The surface covered by this binder is a stretch of β-strand flanked by helices, where exposed backbone lies among charged and nonpolar side chains. It belongs to a bacterial NADPH-dependent FMN reductase-like domain-containing protein, and the binder was a 120-residue nanobody.

Target sequence: MIVLGINGSPRHQGNSSFLMSLFMEEMKKKGHETEVLSAVRLKINPCIGCGHCETKGVCIFDDDFTRIFLPAVIKADILVLSSPVYFYAFPAALKALIDRIQVLWSRKYRLELNEFKGRSRKGVLLAVGATRGKDLFDGLKLTARYFFDAACISYAGDLCYRGIDEKGELEKHPSVHEDVKHLVEDLIQ

Starting nanobody: EVQLVESGGGVVQPGRSLRLSCAASGFKLLLYYMHWVRQAPGKGLEWIGNIFSPANIRYNPSLKSLVTISRDDSTNTLYLQMNSLRAEDTAIYYCARSEGYGPSYGFDYWGKGTLVTVSS

Modelled complex:
Amino acid sequence: MIVLGINGSPRHQGNSSFLMSLFMEEMKKKGHETEVLSAVRLKINPCIGCGHCETKGVCIFDDDFTRIFLPAVIKADILVLSSPVYFYAFPAALKALIDRIQVLWSRKYRLELNEFKGRSRKGVLLAVGATRGKDLFDGLKLTARYFFDAACISYAGDLCYRGIDEKGELEKHPSVHEDVKHLVEDLIQ
Amino acid sequence: EVQLVESGGGVVQPGRSLRLSCAASGFKLLLYYMHWVRQAPGKGLEWIGNIFSPANIRYNPSLKSLVTISRDDSTNTLYLQMNSLRAEDTAIYYCARSEGYGPSYGFDYWGKGTLVTVSS
């Protein structure tokens, strides 16, 4: 299987990046092809709500979303979002990519192109948050659900860790390795 | 306030089927792992299965052929369908919530349970 990770963290080597690396290493051990894209390294325009994709099935912008992100998403069998929580939401760079998936939403619901017929595609959210609020991840989870749906991807699981703030803190978590292993085993069965 | 309320229990004859419901309030079921667990008289808790999404439903291997877990997101209700009931299926049935799946995730909210008695 082809496994695509989208790193939403604006910081290098943060806790969400570590969590993605654990996930990808387990996928590699199972013999799957892995690739990771970093949201902040893609040069894209935000969606402007122009509606062009609703009739044409393509975005008007010819940027890193169109050239790099979208082809990678279309090719992937498993799509993984890994992100910190910023203000109960995804960081801005990742959210800008999410908004641009309107092109696939349009292909699915307006143009009814059925381009993923016969393919089983699964989505996963990996998230870390600094605080311990009850609803800390609800916004991310709801956003991920609709993002995956737009891309014709089934939301198949998540791992969310609260109270993780300092660099390296998740590395000390007593069960994160086993949690990732169980999630990966669940996904590939 | 998070609440889980089971219903649909009662006395049922062996060989029959029964559908249990778990009404959830204070949160959206679709954002969490939801579980069914039962406790027979004088025994420990037995995990029946869970649902994260229609693409991720798991069952206790010993019960897999007898039960089906589903949910209705529009009514925020979890279901357990049980078929070919036996006297050994007599138990209190609970629904429970967890934030994740794996050894580090416990159940943070439980219902009060609904009694199923399988008796001729």

All structures and binding outcomes described here were computed predictions, not measurements. Numbering is sequential along each chain and follows no antibody scheme.

At the start, the nanobody's CDR1 loop lay against the target helix carrying Asp138 to Arg145. CDR2 covered target Tyr155 to Asp158, and CDR3 reached further along the strand and onto the helix bearing target Asp179 and Asp186. Each mutant was compared with the parent sequence, meaning the best design up to that point.

S53Y, in CDR2, ranked lower than the parent sequence. The serine had hydrogen-bonded to the backbone of target Tyr155, and the mutant could not be placed reliably. A large ring probably did not fit so close to the main chain.

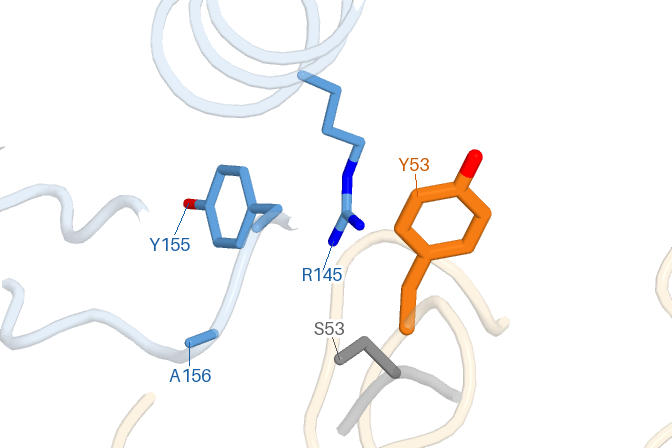
S53Y beside target Arg145, Tyr155 and Ala156, with the old side chain gray, the new one orange and target residues blue. The close-ups each come from a single predicted structure, whose polar contacts are dashed; the text counts only contacts that most of the models share.

R58Y/P103A/Y105N/Y109W also ranked lower. In the parent, binder Arg58 formed a salt bridge with target Asp186, while binder Tyr105 lay against target Leu159 and bonded to the Cys160 backbone. Losing these may have mattered, but the mutant's position was uncertain and no single substitution could be blamed.

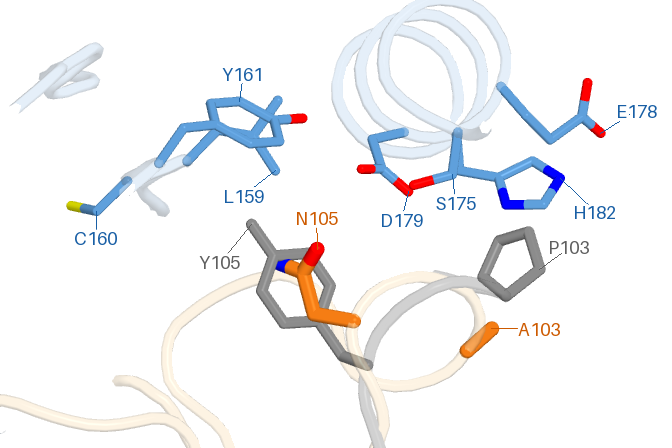
Y105N and P103A near target Leu159, Cys160, Glu178 and His182.

With G100S, in CDR3, the design ranked higher and became the parent sequence. Glycine had made no lasting contact, whereas serine touched target Cys160 and hydrogen-bonded to its backbone. Binder Tyr101 also gained a main-chain hydrogen bond with target Asp158, and binder Tyr32 and Glu99 settled against target Asp138 and Phe137, respectively. Serine plausibly steadied the loop along the strand.

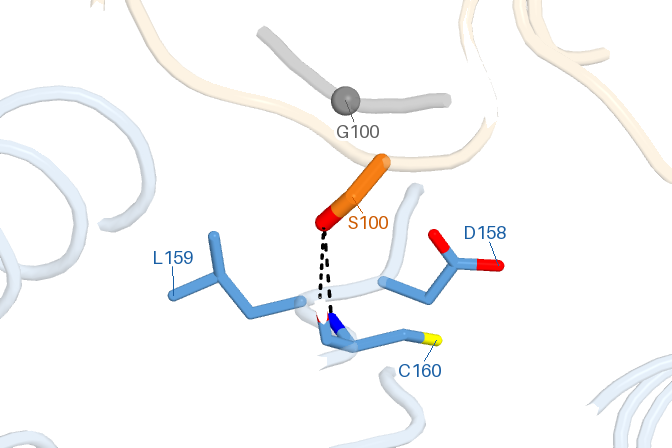
G100S with target Asp158, Leu159 and Cys160.

Y33K, in CDR1, ranked about level and was not kept. The tyrosine's hydrogen bond to the backbone of target Asp158 disappeared, and lysine found no regular partner. New hydrogen bonds from binder Arg58 to target Asp186 and Gln189 may have offset this and other losses.

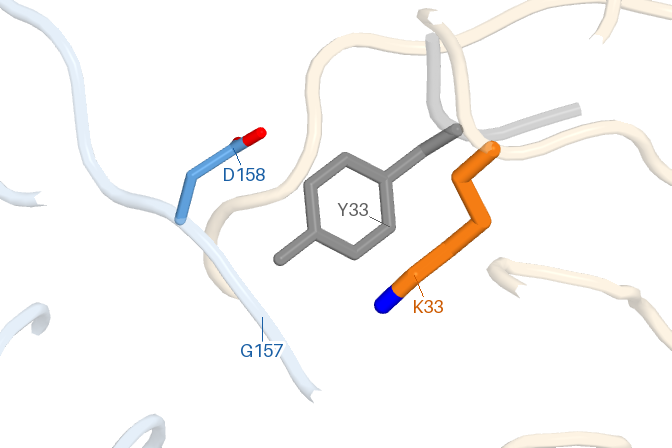
Y33K beside target Gly157 and Asp158.

L31F ranked lower. This CDR1 leucine had nestled among target Asp138, Lys141 and Leu142, with its backbone bonded to Lys141. Phenylalanine left the complex poorly defined, suggesting that a rigid ring suited this helical surface less than a branched aliphatic chain.

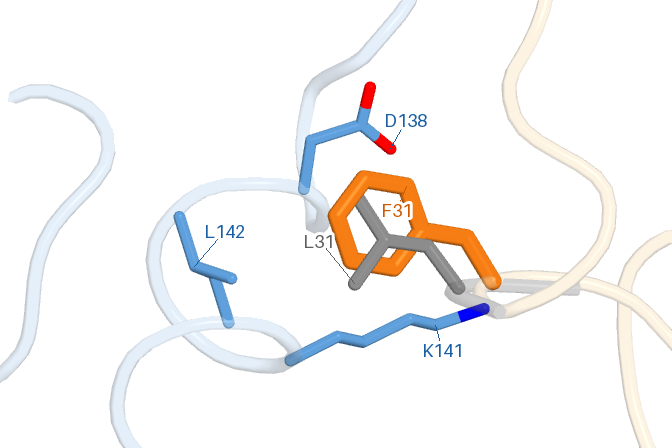
L31F with target Asp138, Lys141 and Leu142.

The mutant L30Q/E99W/S100W/P103N ranked far lower, with no dependable placement. It removed both the salt bridge from binder Glu99 to target Arg162 and the serine hydroxyl that bonded to target Cys160. Adjacent tryptophans may also have crowded the strand, although their effect was not isolated.

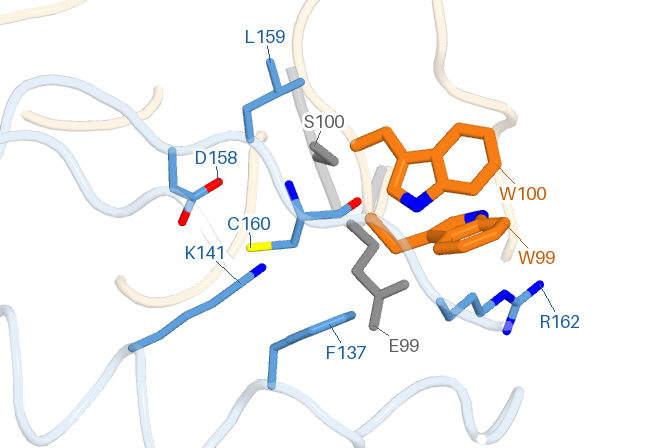
S100W and E99W among target Phe137, Lys141, Cys160 and Arg162.

N56S, in CDR2, ranked far higher and was carried forward. Asparagine and serine both rested against target Ala156 and hydrogen-bonded to its backbone, so the contacts did not explain the large gain. Perhaps the shorter side chain made the same bond with less strain.

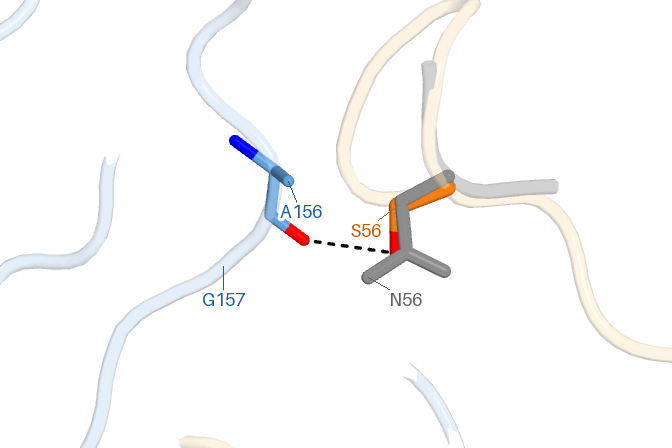
N56S next to target Ala156 and Gly157.

The neighbouring substitution A55V ranked higher and joined the parent sequence. Alanine had only grazed target Ser154 and Tyr155, while valine sat against Ser154 and Ala156. Its extra methyl groups probably filled space over this target loop.

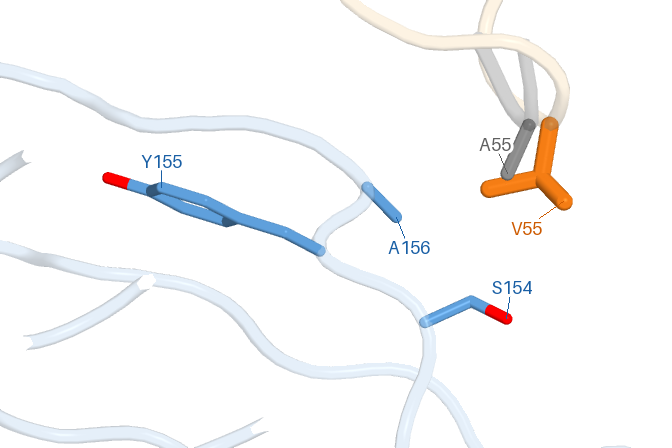
A55V with target Ser154, Tyr155 and Ala156.

L30F/S98A/P103R/Y105D ranked higher, and all four substitutions were retained. Binder Phe30 kept leucine's contact with target Arg145 and added Leu142. Binder Arg103 made a backbone hydrogen bond to target Asp179, plausibly using the amide hydrogen that proline lacks. Binder Asp105, however, gave up tyrosine's bonds to the backbone of target Cys160 and Arg162, and position 98 had no stable contact before or after. The gain belonged to the set as a whole.

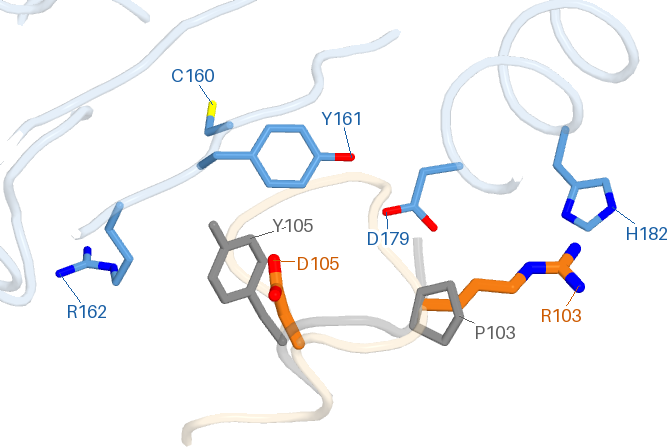
Y105D and P103R near target Cys160, Tyr161, Arg162 and Asp179.

E99D, in CDR3, ranked lower. Aspartate preserved the salt bridge with target Arg162 and the backbone bond to target Lys141, but lost contact with Phe137. Binder Ser100 also parted from target Leu159, and binder Ser104 from target Ser175. Glutamate's extra methylene thus seemed useful even with the charge unchanged.

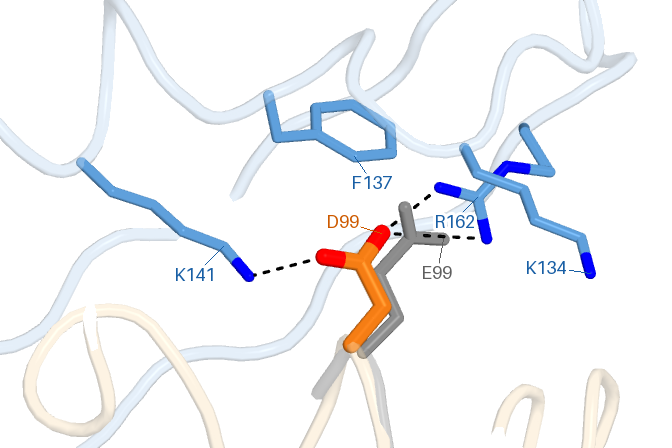
E99D with target Lys134, Phe137, Lys141 and Arg162.

F52M left the ranking essentially unchanged, and the parent stayed. The CDR2 phenylalanine had spanned target Tyr155 to Asp158. Methionine touched only Tyr155 of that stretch but added a backbone hydrogen bond to target Arg145, possibly an even trade.

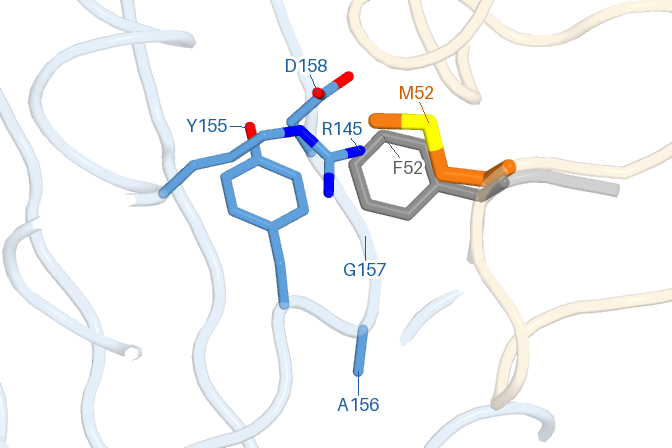
F52M beside target Arg145 and Tyr155 to Asp158.

F30G/Y32S/R58L/R103M ranked far lower. Without its two rings, CDR1 lost their contacts with target Leu142, Arg145 and Asp138. Binder Leu58 still touched target Asp186 but could form no salt bridge, and binder Met103 merely brushed target Asp179. Contacts with both helices thinned at once, so the cost of each substitution was unclear.

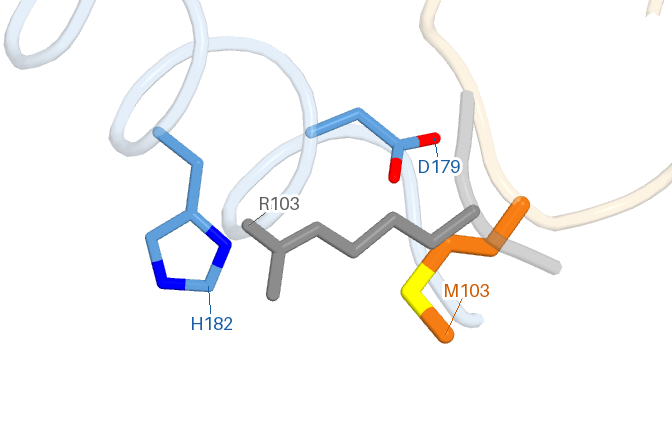
R103M near target Asp179 and His182.

The reversion S100G ranked far lower. Serine's contacts with target Asp158, Leu159 and Cys160 vanished, as did backbone hydrogen bonds made by binder Glu99, Tyr101 and Arg103. This supported the idea that one small side chain organised much of CDR3.

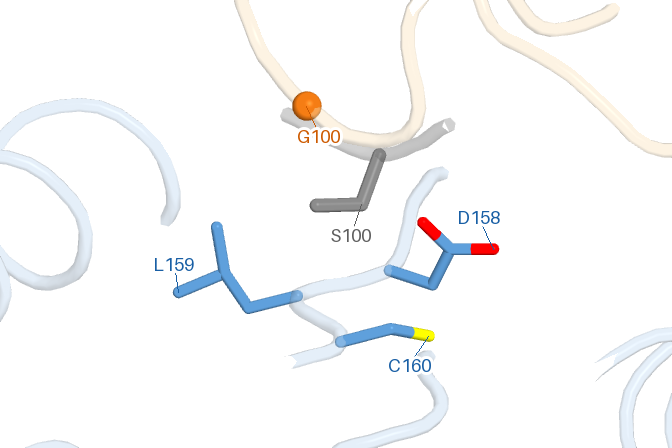
S100G with target Asp158, Leu159 and Cys160.

For Y109T, the rank was about the same, and tyrosine was retained. Neither residue at this CDR3 position engaged the target consistently, which probably explained the tolerance, although binder Ser104 lost its hydrogen bond to target Ser175.

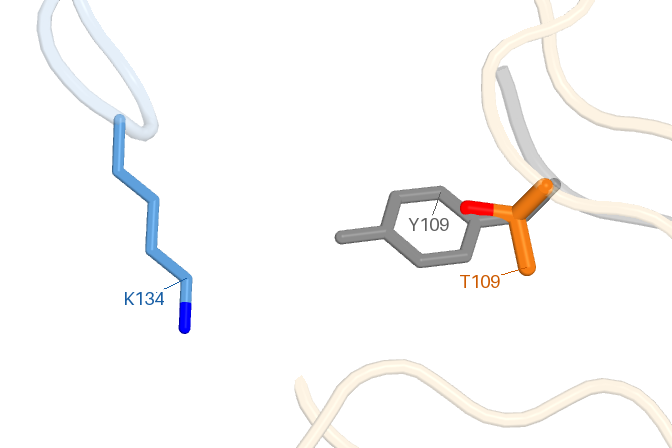
Y109T and target Lys134.

F52W ranked lower. Tryptophan covered the same target residues as phenylalanine and even added a hydrogen bond to the backbone of target Tyr155, so the contacts did not account for the drop. Since methionine had been tolerated, excess bulk was one possible cause.

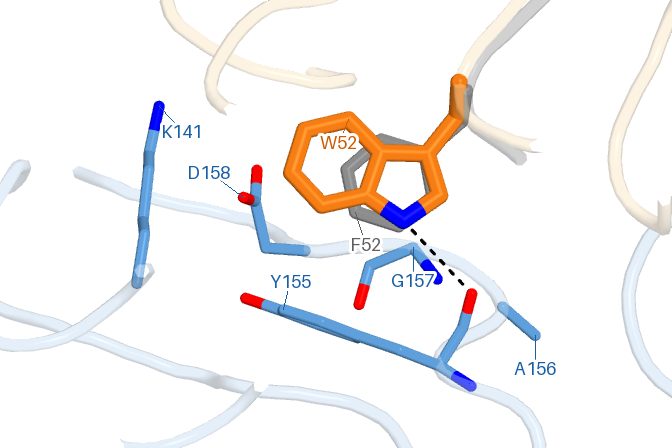
F52W beside target Lys141 and Tyr155 to Asp158.

With F30L/V55S/S100G/R103Y, the design ranked far lower. Binder Leu30 no longer reached target Leu142, binder Ser55 only skimmed target Ser154, and glycine again lost the strand contacts. Binder Tyr103 gained a hydrogen bond to target His182. S100G alone had caused a large drop and might have sufficed here.

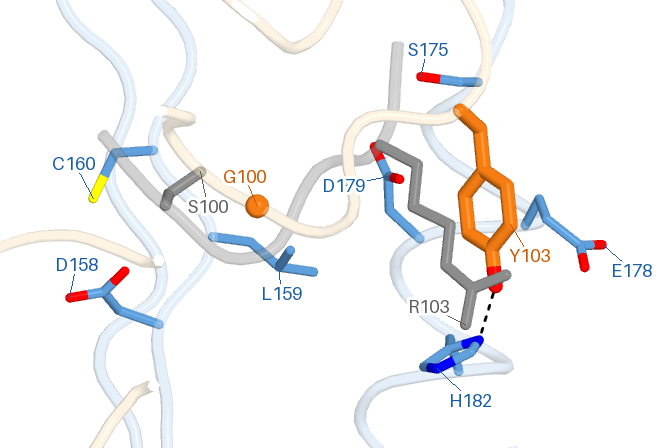
R103Y and S100G among target Asp158, Cys160, Asp179 and His182.

L31K ranked far lower, and no trustworthy arrangement of the complex emerged. Lysine put a positive charge where leucine had lain against target Lys141 and Leu142, and nearby target Asp138 apparently did not compensate. Together with L31F, this suggested that both shape and nonpolar character mattered here.

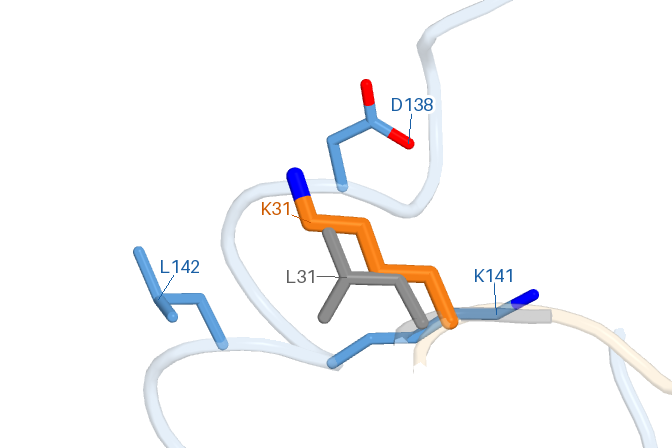
L31K with target Asp138, Lys141 and Leu142.

The best design overall carried L30F/A55V/N56S/S98A/G100S/P103R/Y105D. It ranked far higher than the starting nanobody, and its interface was predicted with confidence.

Final nanobody: EVQLVESGGGVVQPGRSLRLSCAASGFKLFLYYMHWVRQAPGKGLEWIGNIFSPVSIRYNPSLKSLVTISRDDSTNTLYLQMNSLRAEDTAIYYCARAESYGRSDGFDYWGKGTLVTVSS

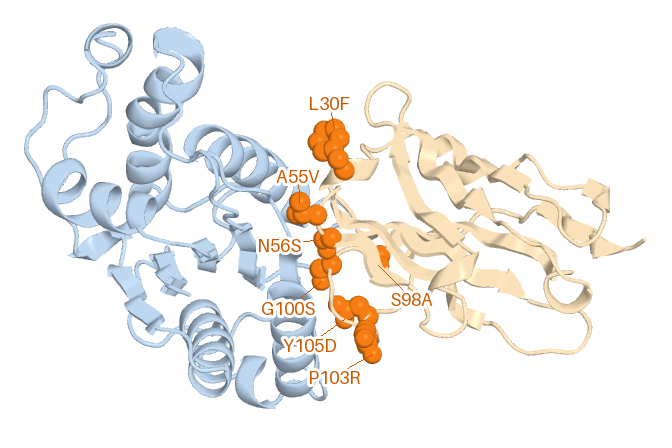
The whole final complex, with the target pale blue, the binder pale orange and side chains that differ from the start as orange spheres.

Against this target, the predictions favoured small hydroxyl side chains that reach exposed backbone: binder Ser53, Ser56 and Ser100, bonded to target Tyr155, Ala156 and Cys160, respectively. Around them they favoured moderately sized nonpolar residues, with binder Leu31 on the helix, Val55 over the loop, and phenylalanine or methionine at 52. At binder position 99, glutamate was preferred to aspartate, reaching both Phe137 and Arg162 of the target.

Binder Phe30, Tyr32, Arg58 and Arg103 contacted the flanking helices, though they were tested only in combinations. Binder Tyr101, never substituted, bridged the target strand and the helix bearing Asp186, while binder positions 33 and 109 each tolerated the one change tried. The predictions argued against glycine at binder position 100, tyrosine at 53, tryptophan at 52, and phenylalanine or lysine at 31.